Q: The target is a PadR family transcriptional regulator from Brevundimonas sp.

Target sequence: MNPFPRKPSAQTCLVLEALAGAGADPLYGLEIAARTKLKSGTLYPILARLSDRGLVEGEWLQPERPGRPPRHAYRLSAAGRKAVEELRKRGERSINLELAGQMT

Starting nanobody, numbered sequentially along the chain: QVKLQESGGGLVQPGGSLRLSCASSVPISSIPWMGWYRQAPGKQRELVAGIWNSGSPNYADSVKGRFTISRDDAKNTVFLQMNSLTTEDTAVYYCNAILLVRPMEYDYWGQGTQVTVSS

The predicted pose of the binder on its target:
Amino acid sequence: MNPFPRKPSAQTCLVLEALAGAGADPLYGLEIAARTKLKSGTLYPILARLSDRGLVEGEWLQPERPGRPPRHAYRLSAAGRKAVEELRKRGERSINLELAGQMT
Amino acid sequence: QVKLQESGGGLVQPGGSLRLSCASSVPISSIPWMGWYRQAPGKQRELVAGIWNSGSPNYADSVKGRFTISRDDAKNTVFLQMNSLTTEDTAVYYCNAILLVRPMEYDYWGQGTQVTVSS
Repeated sequence: MNPFPRKPSAQTCLVLEALAGAGADPLYGLEIAARTKLKSGTLYPILARLSDRGLVEGEWLQPERPGRPPRHAYRLSAAGRKAVEELRKRGERSINLELAGQMT
Repeated sequence: QVKLQESGGGLVQPGGSLRLSCASSVPISSIPWMGWYRQAPGKQRELVAGIWNSGSPNYADSVKGRFTISRDDAKNTVFLQMNSLTTEDTAVYYCNAILLVRPMEYDYWGQGTQVTVSS
């Protein structure tokens, strides 16, 4: 099933792109907020909805160094990565038109 | 702002016992992780013992069987019972708490309490 039968909000797209840009690495909430410029009150409902759809996963990470506490982070699931790829295909036509205009 | 107040440190002979307390200014029942860390002179800080809000503890190998971490939600306090102390346990002990106000997490540390094991 297509998890985004309609284009998601601009804010949701920002969150998806931030997580996708990290590749396989999860991001802390602070990192997502910094990359998206979204406040926590906006960011959490988006992450919660994406998690409910199975597109985002939260996890507690064990630190690599023994003097650091565990930290909570988020990543795209396999379905989330596929959904972002599909959204990028939809946006490539629009992005290509913008790039052509900027080259004038 | 969360404040963590350590107490219970001091000077003790080898083989002795100490009990550290970390009192929180906020309810610990909603704090996912609280832990004790220590740093000896010239060494990196290391985990001693931590406890999840589920009650599940996590111990460094060097203290297993000698130290016990526990929590008392009614007192908003986490305890570290330290038995069979050796000079290798001499360090400043720090209390840590990780609050999760989703999606943000906040990292709090106490000022530390000195534990000195010396004959």

A: All structures and binding outcomes here are computed predictions, with no experiment behind them.

Q: What does E105P do in the nanobody's CDR3?

A: It is predicted to be strongly deleterious. E105 forms a salt bridge with target R71 and a hydrogen bond to the target's H72 backbone. Proline can make neither, and the model finds no reliable placement for the variant. The starting design remains the parent, the design each step builds on and is compared with.

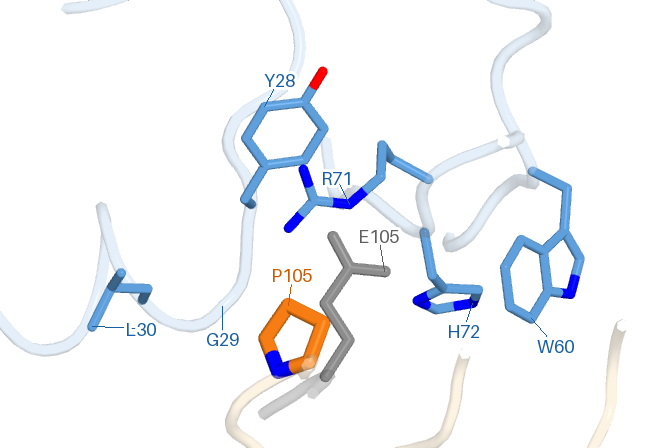
E105P is overlaid on the parent's pose near target R71 and H72, with the old side chain gray, the new one orange and target residues blue. In every panel, a dashed line is a polar contact in that particular model; the text counts only contacts that most of the models share.

Q: What about W52L+N58T in CDR2?

A: The pair greatly underperforms in silico and is dropped. W52 lies against target W60 and P70, while N58 has no lasting contact. Losing the broad aromatic ring is a plausible cause, but the variant's pose is uncertain and the two mutations cannot be separated.

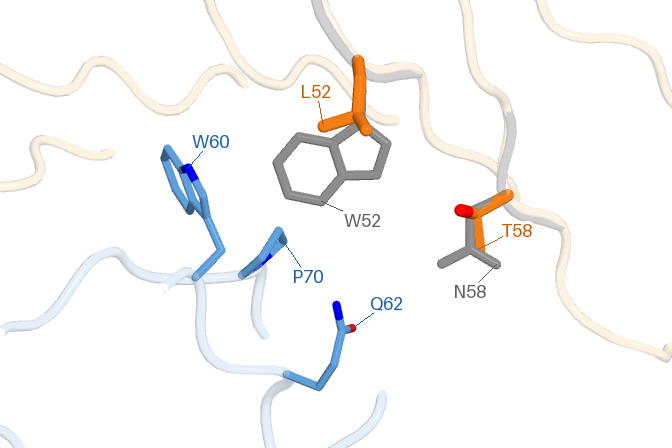
W52L+N58T is overlaid on the parent's pose near target W60, Q62 and P70.

Q: How does R102K+P103M fare in CDR3?

A: It ranks better and becomes the parent. R102 rests against target Y44, whereas K102 only grazes Y44 and A48. P103 contacts target S40, L43, Y44 and Y74; methionine instead reaches L47, A48 and S51 on the helix, keeps Y74 and adds a backbone hydrogen bond to it. A flexible, nonpolar side chain seems to suit this spot between helix and strand, though this step alone cannot assign credit.

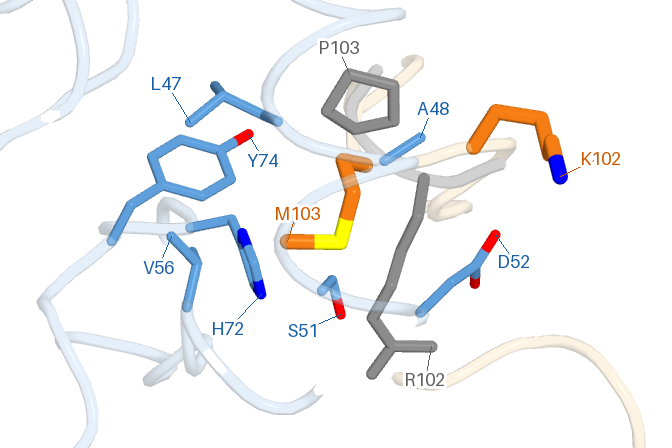
R102K+P103M is shown with the old binder overlaid on the new pose, near target L47, A48, S51 and Y74.

Q: And L100N, in the same loop?

A: The model makes it far less likely to bind and cannot dock it with confidence. L100 sits against the rings of target W60 and H72, a surface that probably suits leucine better than a polar amide. The parent stays.

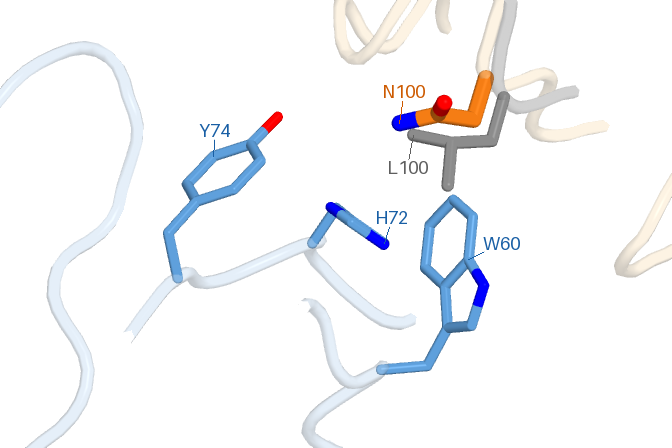
L100N is shown with target W60, H72 and Y74.

Q: What happens with M103I?

A: It is expected to reduce affinity sharply, so M103 stays. Isoleucine keeps target L47 and Y74, including the backbone hydrogen bond, but trades A48 and S51 for Y44. Being hydrophobic is apparently not enough: the shorter, branched side chain lacks methionine's reach along the helix.

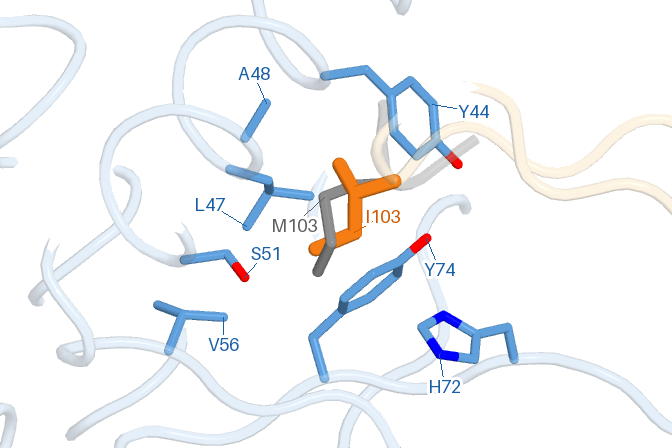
M103I is shown with target Y44, L47, A48, S51 and Y74.

Q: What does W52M do in CDR2?

A: It ranks far worse and is discarded. Methionine still touches target W60 and P70, and binder E105 gains contact with W60 and H72. However, framework R45 loses its hydrogen bond to the target's G67 backbone, and binder N96 leaves target P69. Tryptophan's flat ring may hold that target loop in a way a thin chain cannot.

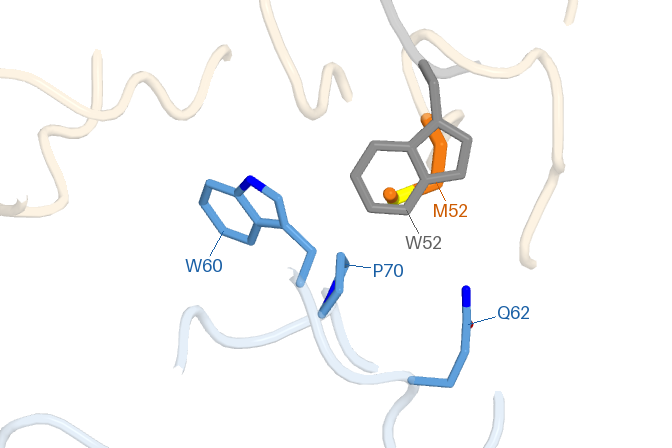
W52M is shown with target W60, Q62 and P70.

Q: How does K102I compare with the parent?

A: It underperforms by a wide margin in silico, and lysine stays. The light contacts with target Y44 and A48 give way to contact with P45. A nonpolar side chain may fit poorly at this edge of the interface, though the contacts alone do not explain so large a drop.

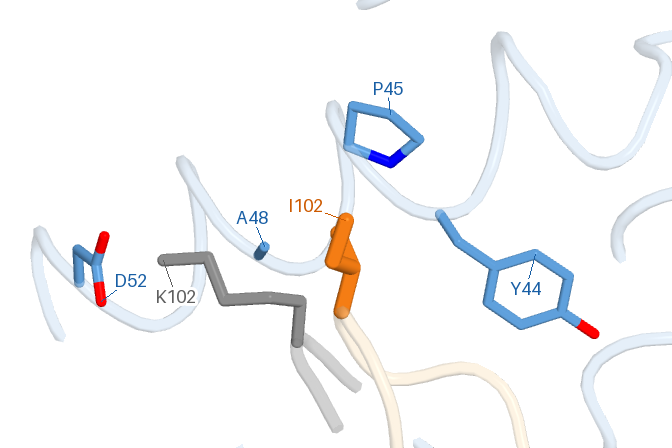
K102I is shown with target Y44, P45, A48 and D52.

Q: And K102N?

A: It is predicted to be neutral, so the parent is unchanged. Asparagine brushes target Y44, P45 and A48, much as lysine brushes Y44 and A48. Lysine's charge evidently contributes little here.

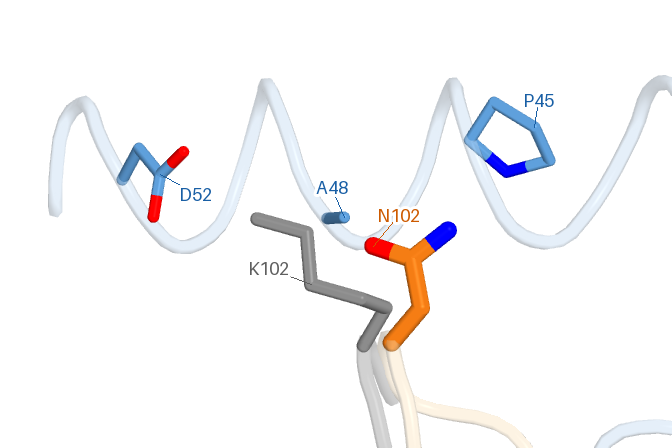
K102N is shown with target P45, A48 and D52.

Q: What about L100V?

A: It ranks worse and is not kept. Valine still meets target W60 and H72, and binder E105 gains contact with H72, but the hydrogen bond from binder R45 to target G67 disappears. The shorter side chain may shift how the nanobody sits.

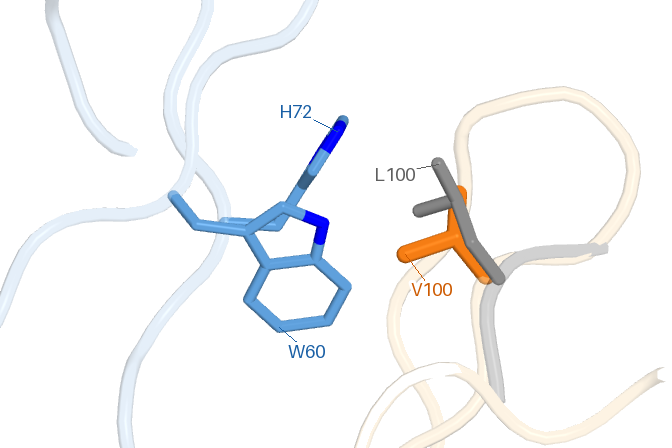
L100V is shown with target W60 and H72.

Q: What comes of P32L+M104A, in CDR1 and CDR3?

A: The pair is predicted to be highly deleterious and is set aside. In the parent, P32 touches target W60 and M104 lies against target Y44. Leucine removes proline's backbone constraint and alanine removes most of a nonpolar side chain. Either could matter, and there is no dependable pose to tell them apart.

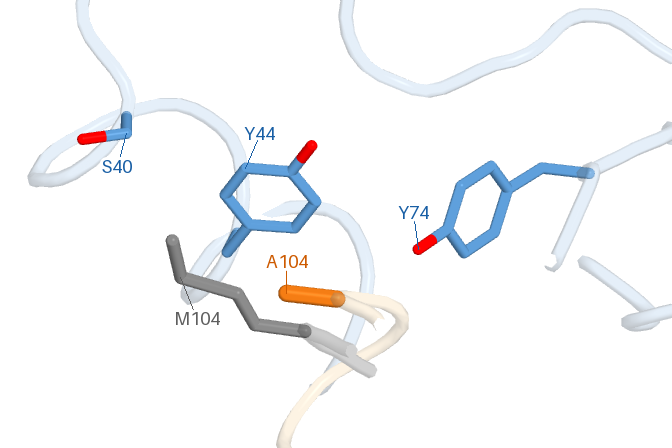
M104A, from P32L+M104A, is overlaid on the parent's pose near target S40, Y44 and Y74.

Q: What does K102R do?

A: It is expected to enhance affinity and is carried forward. Where lysine only skims the helix, arginine settles against target A48 and forms a salt bridge with D52, probably helped by its longer reach. The new parent differs from the start only by P103M, which isolates that mutation as a predicted gain.

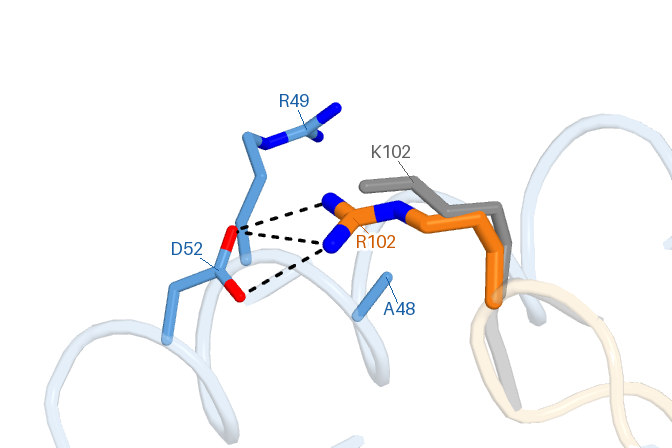
K102R is shown with target A48, R49 and D52.

Q: And R102M from there?

A: By the model it is much less likely to bind, so arginine stays. Methionine loses target A48 and the D52 salt bridge, and only grazes Y44. Length without charge appears insufficient, and like isoleucine, this nonpolar residue fares poorly here.

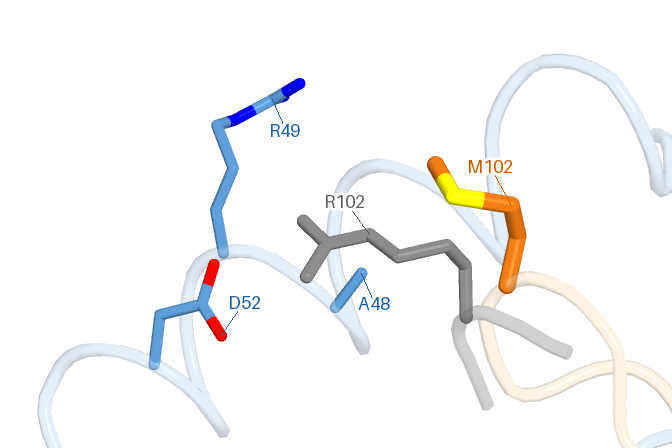
R102M is shown with target A48, R49 and D52.

Q: What does E105P do on this parent?

A: It outperforms the parent in silico and replaces it. Glutamate's salt bridge with target R71 and hydrogen bond to the H72 backbone are lost, but proline nestles against target Y44 and H72. This variant differs from the one in the first step only by P103M. With M103 anchoring CDR3 differently, proline may now stiffen a useful loop shape.

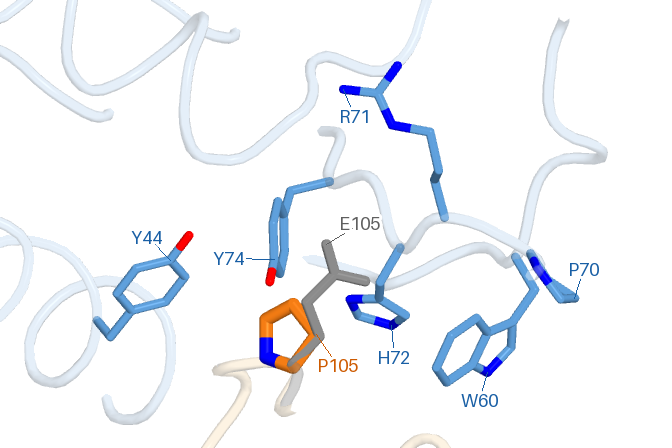
E105P is shown with target Y44, R71 and H72.

Q: How about N96R+D107R, at the base of CDR3?

A: The pair ranks far worse and is dropped. N96 contacts target P69, which D107 touches lightly. In the variant the nanobody docks differently: both arginines form salt bridges with target D25, and R107 also pairs with E31 and hydrogen bonds to the P26 backbone. The added positive charge may favor this acidic patch at the expense of the parent's interface.

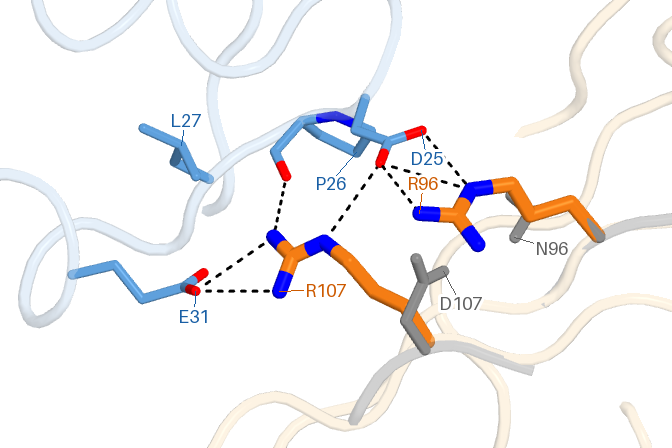
N96R+D107R is shown with the old binder overlaid on the new pose, near target D25, P26 and E31.

Q: What does L100N do in this background?

A: It is expected to reduce affinity greatly, and leucine stays. Asparagine hydrogen bonds to target H72 but gives up leucine's snug fit against W60 and H72, while binder I98 loses target P69. The polar bond apparently cannot repay the lost nonpolar contact.

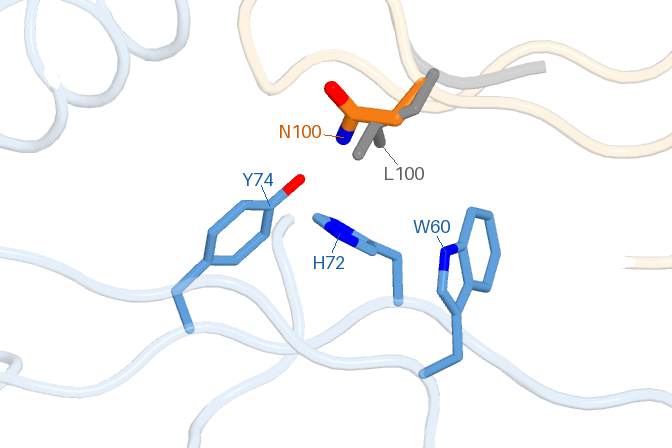
L100N is shown with target W60, H72 and Y74.

Q: And N96E+P105M?

A: This pair underperforms heavily in silico and is not kept. E96 loses the contact with target P69, while M105 leaves Y44 and touches W60, R71 and H72. Framework Y37 also loses target R68, and framework R45 its hydrogen bond to G67. The hold on the target loop seems to loosen, but neither mutation can be blamed alone.

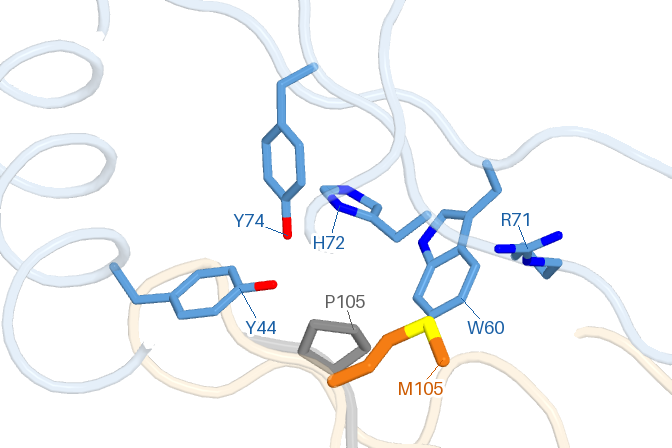
P105M, from N96E+P105M, is shown with target Y44, W60, R71 and H72.

Q: Which design ranks best overall?

A: The one carrying P103M+E105P, with position 102 back at its original arginine. It ranks far better than the start, and its predicted interface is confident.

Final sequence: QVKLQESGGGLVQPGGSLRLSCASSVPISSIPWMGWYRQAPGKQRELVAGIWNSGSPNYADSVKGRFTISRDDAKNTVFLQMNSLTTEDTAVYYCNAILLVRMMPYDYWGQGTQVTVSS

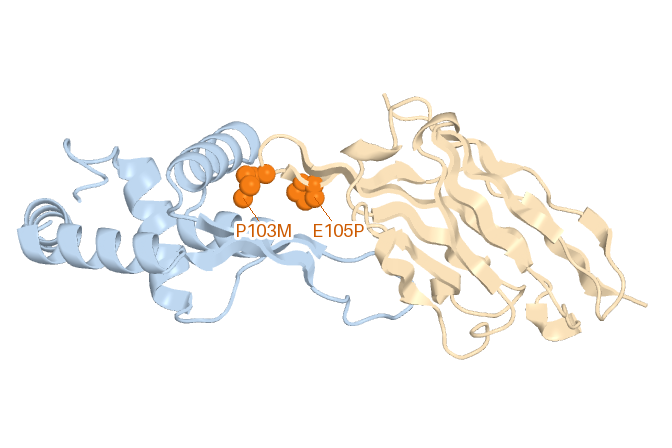
The whole final complex shows the target in pale blue and the binder in pale orange, with side chains that differ from the start as orange spheres.

Q: What does this target want from a binder?

A: The predictions favor nonpolar cover for the target's strand residues W60 and H72, with leucine at binder position 100 and tryptophan at 52, supported by P32 and I98. The target loop from G67 to P70 is held by binder W33, Y37, R45, W52, N96, I98 and W109, and several poorly ranked variants lose part of that hold.

Along the target helix, the model favors a long, unbranched methionine at binder 103, reaching L47, A48 and S51 as well as Y74 on the strand, and arginine at 102 to pair with D52. Binder M104 and P105 cover target Y44, but proline at 105 is favored only with M103 present.

The predictions argue against smaller or polar residues at 100, replacing the tryptophan at 52, isoleucine at 103 and nonpolar residues at 102. Charged residues at 96 also fare badly, though they appear only alongside other mutations.